Biochemist: How does an antibody hold a mostly helical patch where lysines and arginines sit among leucines and isoleucines? It has to accommodate charge and grease side by side.

The target is a bacterial DUF4258 domain-containing protein: MPEVREKIVWSLHAIKKLRIEGLRKKEVETSLKECIIIEDYSMEGRPFPGCLVLGFINSTPVHSVIAIDKDFDRIFVITVYKPSLERWEYDWKTRKKQN

The starting Fv, with heavy chain (HC) and light chain (LC) each numbered sequentially, is: VH: EVKLHQSGAELVNPGASVKISCKAPGYLSDDSIMEWVKQRPGHGLEWIGEIDAEKGKSNYNEKFKDKATFTADTSSNTAYMQLSSLTSDDSAVYYCAKGSFRYWGQGTTVTVSS VL: DIELTQSPSSMYASLGERVTITCKASQDVGNDLNWFQQKPGKSPKTLIYHAKFLADGVPSRFSGSGSGQDYSLIISSLEFEDMGIYYCLQISEESDTFGGGTKLELK

A model of the two together, with the target as the first chain:
Amino acid sequence: MPEVREKIVWSLHAIKKLRIEGLRKKEVETSLKECIIIEDYSMEGRPFPGCLVLGFINSTPVHSVIAIDKDFDRIFVITVYKPSLERWEYDWKTRKKQN
Amino acid sequence: EVKLHQSGAELVNPGASVKISCKAPGYLSDDSIMEWVKQRPGHGLEWIGEIDAEKGKSNYNEKFKDKATFTADTSSNTAYMQLSSLTSDDSAVYYCAKGSFRYWGQGTTVTVSS
Amino acid sequence: DIELTQSPSSMYASLGERVTITCKASQDVGNDLNWFQQKPGKSPKTLIYHAKFLADGVPSRFSGSGSGQDYSLIISSLEFEDMGIYYCLQISEESDTFGGGTKLELK
């Protein structure tokens, strides 16, 4: 599970996703404190390790793609969205197969 | 260099509608959000709103909620803005932008005749 | 709604002069503020994103500073091609807002 960081940095894209999705920055930040890593995006050729995490705002599932900058003890929020059952199983952690 | 291609200039009558297109190259499609901006002569830039083509959701500046309507066609990487009930105040250059304003269209001039 | 107030609305400066353009937000925007340059007849071009990061291809004489509600665009040594209109933009969870613009002209 990712640790809660004192510094969370939002990409401009993620801010736009907040308002498209009707999410609030502080509520998403709170959801990151008790989130579950559901996909680990390898550091292969990447500047920072990234992952997809599942959190909840009340009973609403929220997916966040984050990157961890260990050198400066900060988390980048790359994107955020509410997952859909078209792409995810009822556990919100398992991708549906798309063949 | 211009990365987005917008439809050409429009001369329209008051009360009519106009639909502006904005085509993005396929390599920019990872960012599903398109922004729309207005610029009148003697005025600055105004944010009209945005569409997330993947989610099918739009967010409008309150000032433009009854003026502008966004649509998108993901198969052609094209976004559209329709302006309705045109008045002289709608005469402006309209821009689309992508990548959090990193990429801009060339602008589309709309002139509402008197 | 967040308002951005740019100062000055227009100015004259000489080649080689240090130019400072300011943008004041009505509330804390958390460095989610960009700067744009627009030359006559052209689309706007991003200069600075996240208050202080130079966009690709932008000359190093441009820089951004500030935090909270107070931001500045700085041109360390004005060149002829720097004439145009400069805009700040905030991106927030409610909306985007452009400043009113600053017209920069050579003496």

Structural biologist: Every structure and outcome here is a computed prediction, with no binding measurements behind it. The starting Fv is our first reference.

Biochemist: Does the HC N59Q/LC S92Q variant bind less well than the reference?

Structural biologist: Yes, far less well, by prediction. HC N59 in CDR-H2 grazes target R19 and I20, and the backbone of LC S92 in CDR-L3 hydrogen-bonds to R19. The variant has no reliable placement. Longer side chains may crowd R19, but neither mutation is isolated.

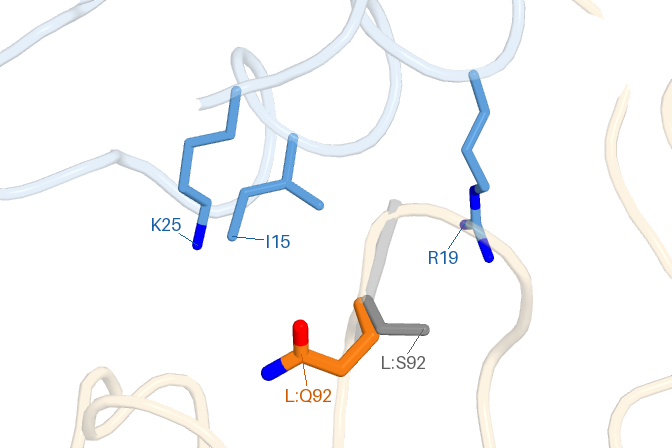
LC S92Q with target I15, R19 and K25; close-ups show old side chains gray, new ones orange and target residues blue. In every panel, a dashed line is a polar contact in that particular model; the text goes by what most predictions agree on, which may be fewer bonds.

Biochemist: Does LC H50L/I91M impair binding?

Structural biologist: Yes, predicted binding is impaired. LC H50 in CDR-L2 rests on target L12, and LC I91 in CDR-L3 covers L12, I15 and K16. The Fv repositions: leucine meets target S11, F76 and I78, while methionine only brushes L12. Staying hydrophobic apparently isn't enough.

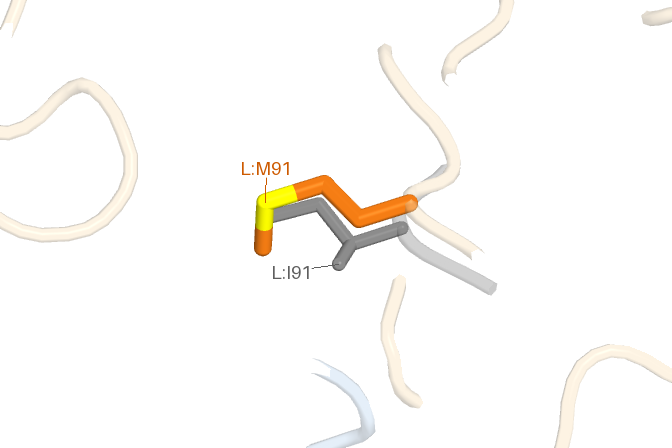
LC I91M, with the old binder overlaid on the new pose and no target residue near enough to draw.

Biochemist: Does HC D31R/F101K give better affinity?

Structural biologist: No, predicted affinity is about equal. HC D31 in CDR-H1 skims target H13, and arginine finds no lasting partner. HC F101 in CDR-H3 skims target K16, so lysine brings like charges together. Nearby acids may offset that.

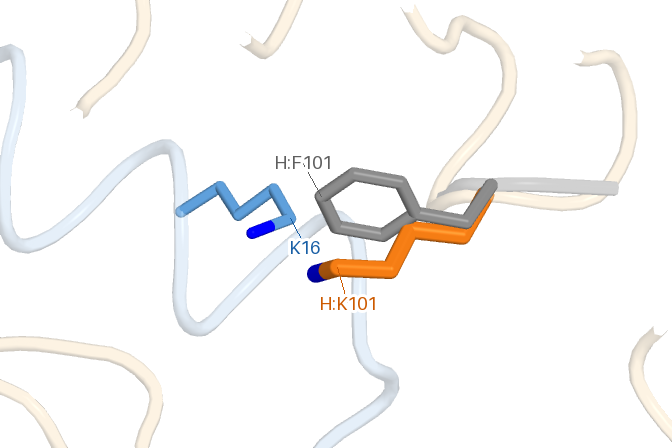
HC F101K with target K16.

Biochemist: Would HC K55E/LC I91L raise or lower binding?

Structural biologist: Lower it, the prediction says. HC K55 in CDR-H2 forms a salt bridge with target E21 and hydrogen-bonds to the K82 backbone; glutamate instead puts acid beside acid. The LC leucine loses isoleucine's close fit against target L12, I15 and K16. Either could be responsible.

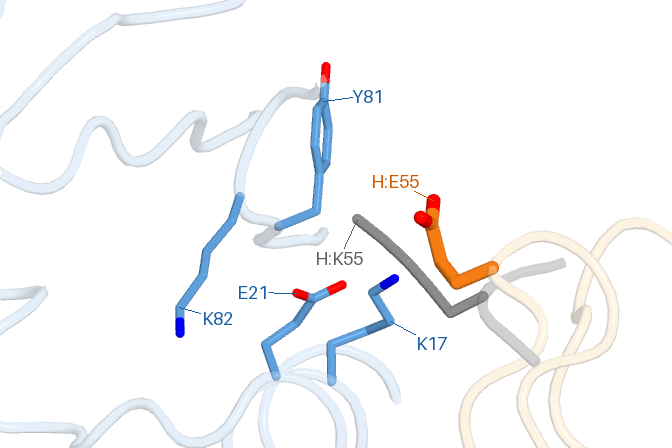
HC K55E with target K17, E21, Y81 and K82.

Biochemist: Would LC E94A compromise the hold?

Structural biologist: Yes, the modelled hold weakens. This CDR-L3 glutamate pairs with target R24, whereas alanine just grazes R19. Neighboring LC E93 loses its R24 salt bridge too, so one mutation seems to unsettle the loop.

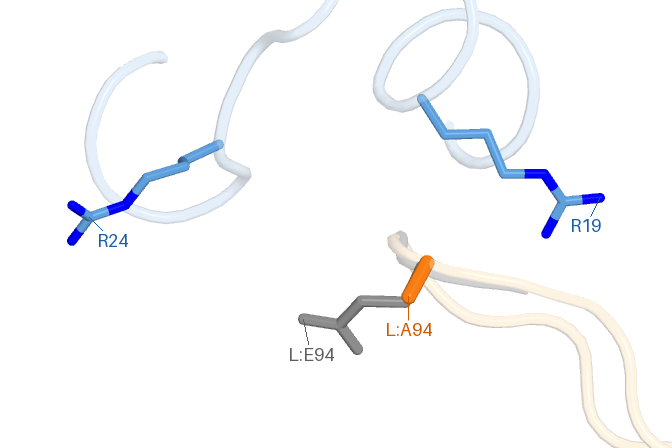
LC E94A with target R19 and R24.

Biochemist: Does LC S92D sacrifice binding strength?

Structural biologist: No, predicted strength is preserved. The hydrogen bond to target R19 survives, plausibly because it uses the binder's backbone. Elsewhere, HC D52 loses its bridge to target K17, while HC I33 and K55 gain contact with target I20.

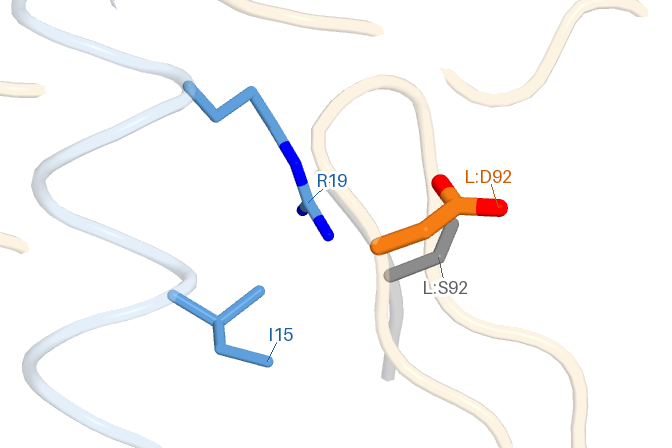
LC S92D with target I15 and R19.

Biochemist: Does LC N34A bind less well than the reference?

Structural biologist: Yes, less well in the prediction. Both residues at this CDR-L1 position only brush target L12, so local contacts don't explain it. Farther off, HC K57 lets go of target I20 and E21, and CDR-L2 picks up target V9. The asparagine may support the surrounding loops.

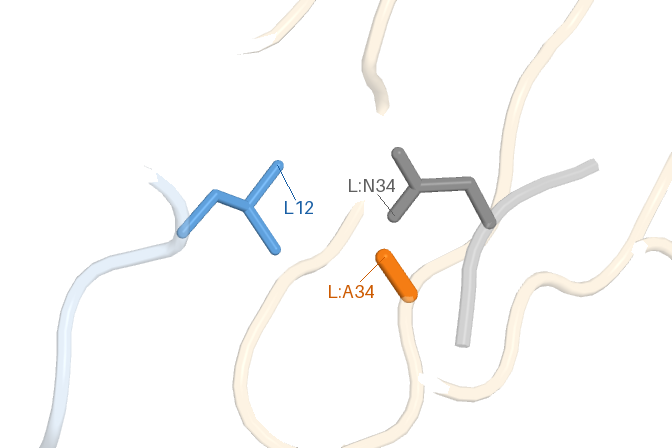
LC N34A with target L12.

Biochemist: Does HC S32P/A53S impair binding?

Structural biologist: Yes, computed binding suffers. Neither original residue, in CDR-H1 and CDR-H2 respectively, steadily touches the target; afterward, proline merely skims target H13. The contacts offer no explanation.

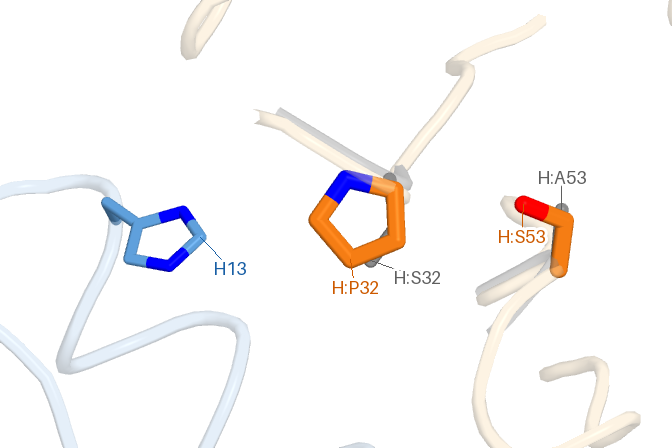
HC S32P/A53S with target H13.

Biochemist: Does LC D32N improve affinity?

Structural biologist: No, expected affinity is about equal. LC D32 in CDR-L1 lies against target I15 and pairs with K25. Asparagine gives up the charge pair but contacts both L12 and I15, suggesting that this salt bridge is dispensable.

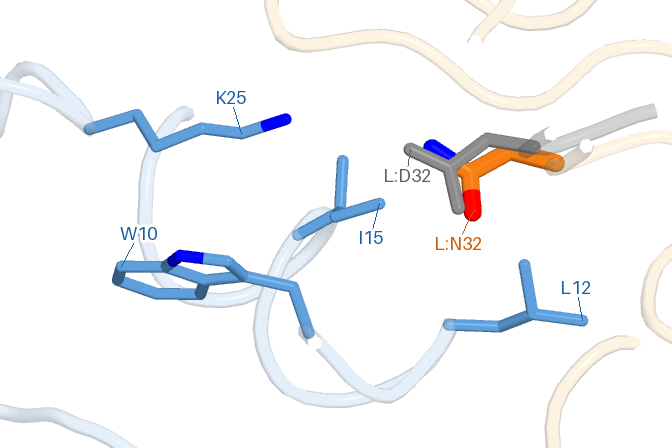
LC D32N with target W10, L12, I15 and K25.

Biochemist: Would LC E93R/D96E raise or lower binding?

Structural biologist: Lower it sharply, by prediction. In CDR-L3, E93 lies along target L18, R24 and K25, bridging to R24 and hydrogen-bonding to the K25 backbone. LC D96 pairs with target K16 and R19. No dependable complex emerges. Reversing a charge beside basic residues is suspect, though the longer acid could also misfit.

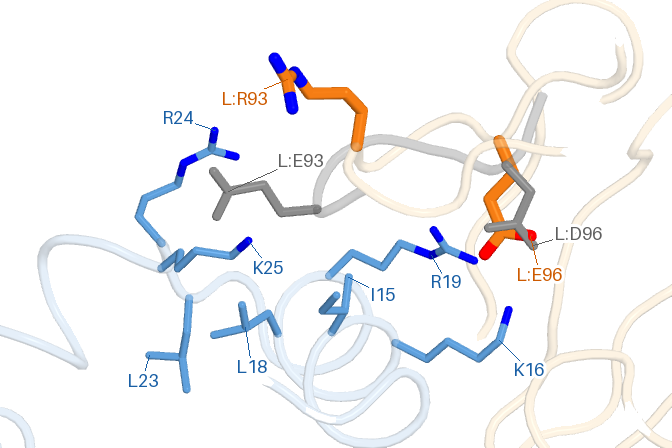
LC E93R/D96E overlaid on the earlier pose, with target K16, L18, R19, R24 and K25.

Biochemist: Would HC S100Y/LC E93V compromise the hold?

Structural biologist: Yes, severely, according to the prediction, which cannot place the Fv with confidence. HC S100 in CDR-H3 sits against target L12, where tyrosine may be too bulky. Valine cannot reproduce LC E93's side-chain bonding around target R24 and K25. Their effects can't be separated.

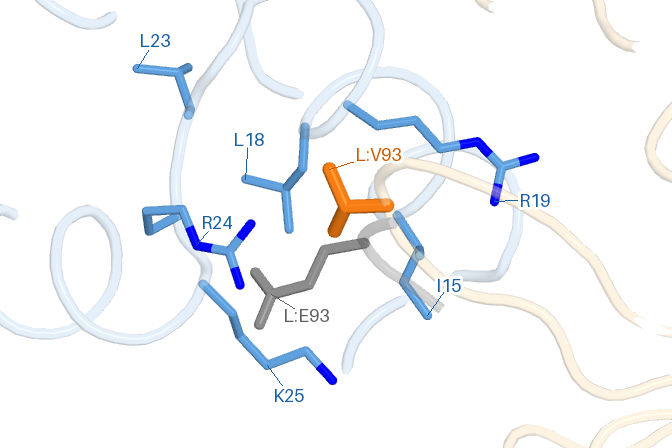
LC E93V overlaid on the earlier pose, with target L18, R19, R24 and K25.

Biochemist: Does HC E50W sacrifice strength?

Structural biologist: Yes, a great deal of predicted strength. HC E50 in CDR-H2 forms salt bridges with target K16 and R19 and touches I20. With tryptophan, no convincing arrangement appears. A bulky neutral ring presumably deprives those cations of a partner while crowding them.

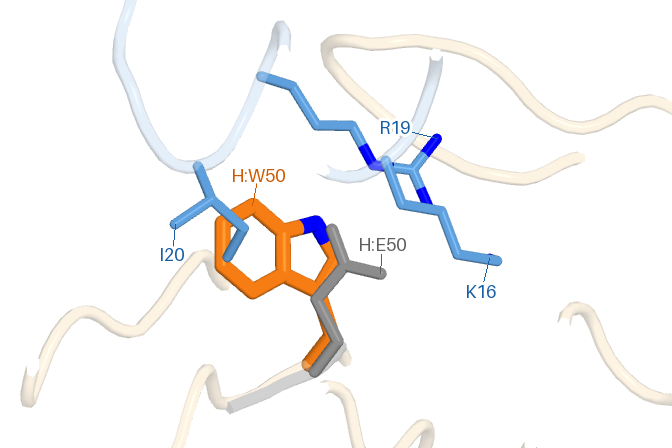
HC E50W overlaid on the earlier pose, with target K16, R19 and I20.

Biochemist: Does HC E50R/LC E94Q bind less well than the reference?

Structural biologist: Yes, predicted binding is far poorer, with no trustworthy pose. Arginine would face target K16 and R19 with their own charge, and glutamine removes an acid that pairs with target R24. Both plausibly contribute.

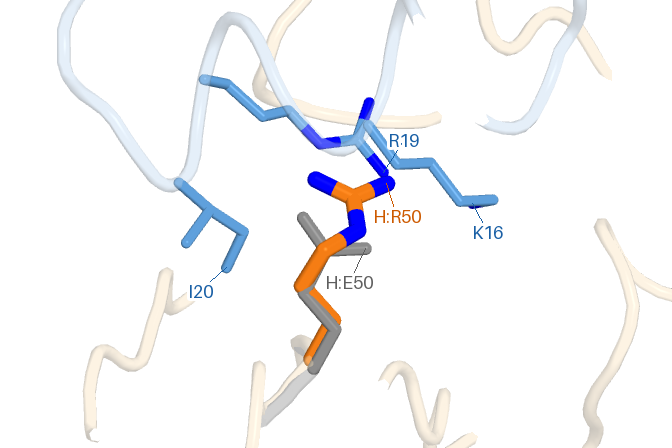
HC E50R overlaid on the earlier pose, with target K16, R19 and I20.

Biochemist: Does HC S58A/S100P impair binding?

Structural biologist: No, it improves predicted binding and becomes the reference. Where HC S100 meets only target L12, proline fits against L12, H13 and K16. Its compact ring may add nonpolar surface and stiffen CDR-H3. HC position 58 in CDR-H2 makes no steady contact either way, but could contribute indirectly. HC K57 releases target I20 and E21, while HC K55 gains I20.

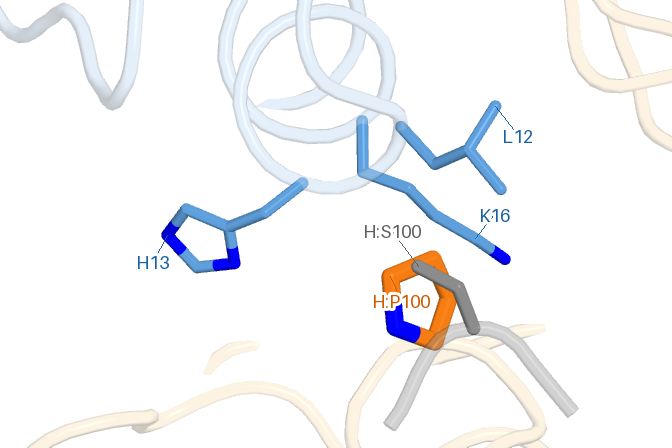
HC S100P with target L12, H13 and K16.

Biochemist: Does LC H50V/I91D give better affinity than this new reference?

Structural biologist: No, poorer predicted affinity, and a different pose. Valine loses histidine's contacts with target S11 and L12. Aspartate only grazes target L12 and H13, where isoleucine covers L12 and I15. A carboxylate probably suits that greasy spot badly, though both mutations remove contacts.

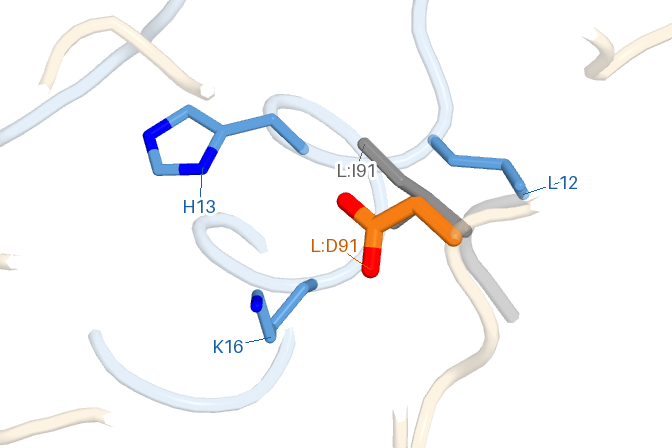
LC I91D with target L12, H13 and K16, the old binder overlaid on the new pose.

Biochemist: Would LC D32A raise or lower binding?

Structural biologist: Raise it, by prediction, so it joins the reference. Alanine gives up the bridge to target K25 and only lightly touches L12 and I15, while HC K57 regains target I20. Removing a polar group beside hydrophobic residues may lower the cost of shedding water. Charge removal alone seems insufficient, since asparagine makes no difference in the starting background.

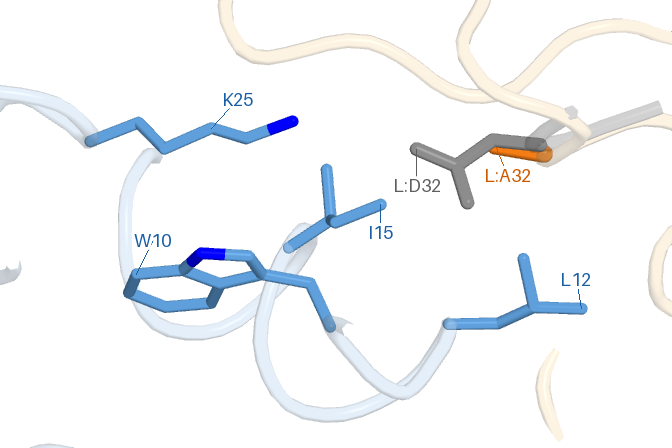
LC D32A with target W10, L12, I15 and K25.

Biochemist: Would HC D52L/LC I91F compromise the hold?

Structural biologist: Yes, the computed hold loosens. In CDR-H2, leucine touches target K17 and I20 but forfeits aspartate's bridge to K17. Phenylalanine keeps target L12 and I15 but loses K16. HC D31 now pairs with K17, apparently without compensating, and neither mutation can be singled out.

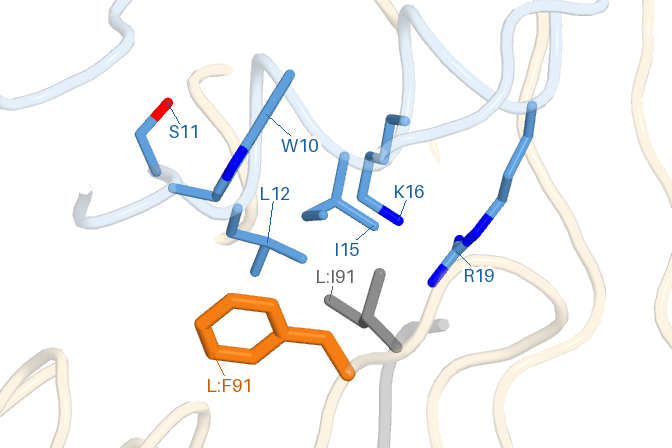
LC I91F with target L12, I15, K16 and R19.

Biochemist: Does HC E50G/LC E94T sacrifice strength?

Structural biologist: Yes, heavily in the prediction, and the pose becomes uncertain. Glycine removes the carboxylate serving target K16 and R19 without adding bulk, suggesting that the missing charge matters. LC E94 only skims target R19 in this reference, but threonine could still disturb its loop.

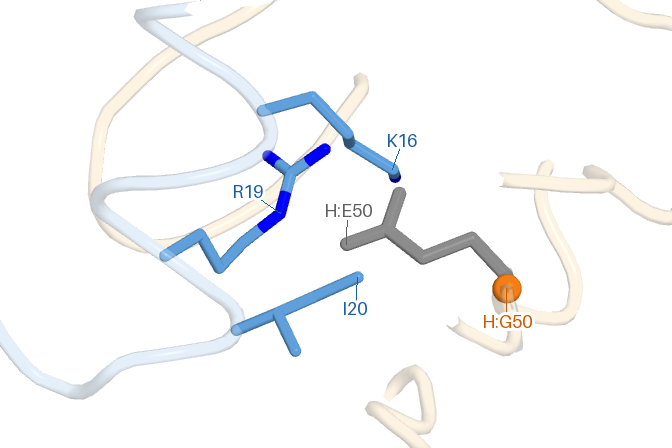
HC E50G overlaid on the earlier pose, with target K16, R19 and I20.

Biochemist: Which design comes out best?

Structural biologist: The one carrying HC S58A/S100P and LC D32A. It is predicted to bind far better than the start, with moderate confidence in its interface.

Its sequence is: VH: EVKLHQSGAELVNPGASVKISCKAPGYLSDDSIMEWVKQRPGHGLEWIGEIDAEKGKANYNEKFKDKATFTADTSSNTAYMQLSSLTSDDSAVYYCAKGPFRYWGQGTTVTVSS VL: DIELTQSPSSMYASLGERVTITCKASQDVGNALNWFQQKPGKSPKTLIYHAKFLADGVPSRFSGSGSGQDYSLIISSLEFEDMGIYYCLQISEESDTFGGGTKLELK

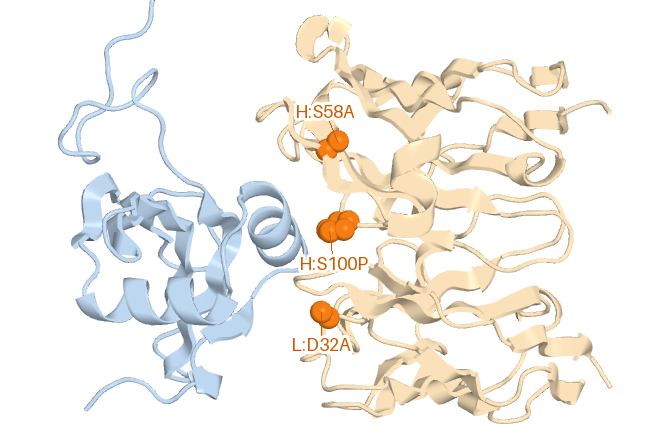
The whole final complex, with target pale blue, binder pale orange and side chains differing from the start as orange spheres.

Biochemist: So what does this target want from a binder?

Structural biologist: The predictions favor acids around target K16 and R19: HC E50 and LC D96 serve both, and HC E35 serves K16. HC W47 lies against R19, which also bonds to the CDR-L3 backbone. Around that center, they favor HC D52 opposite target K17, basic HC K55 opposite E21, and glutamates at LC 93 and 94, although their R24 bridges are absent from the final model.

Near target L12 and I15, they favor compact nonpolar side chains, namely HC P100, LC I91 and LC A32, with LC H50 and N34 retained. They disfavor replacing HC E50, and every variant replacing LC I91 fares worse, though always with a second mutation. Avoid reversing paired charges, but don't assume every salt bridge helps: the one to target K25 appears expendable.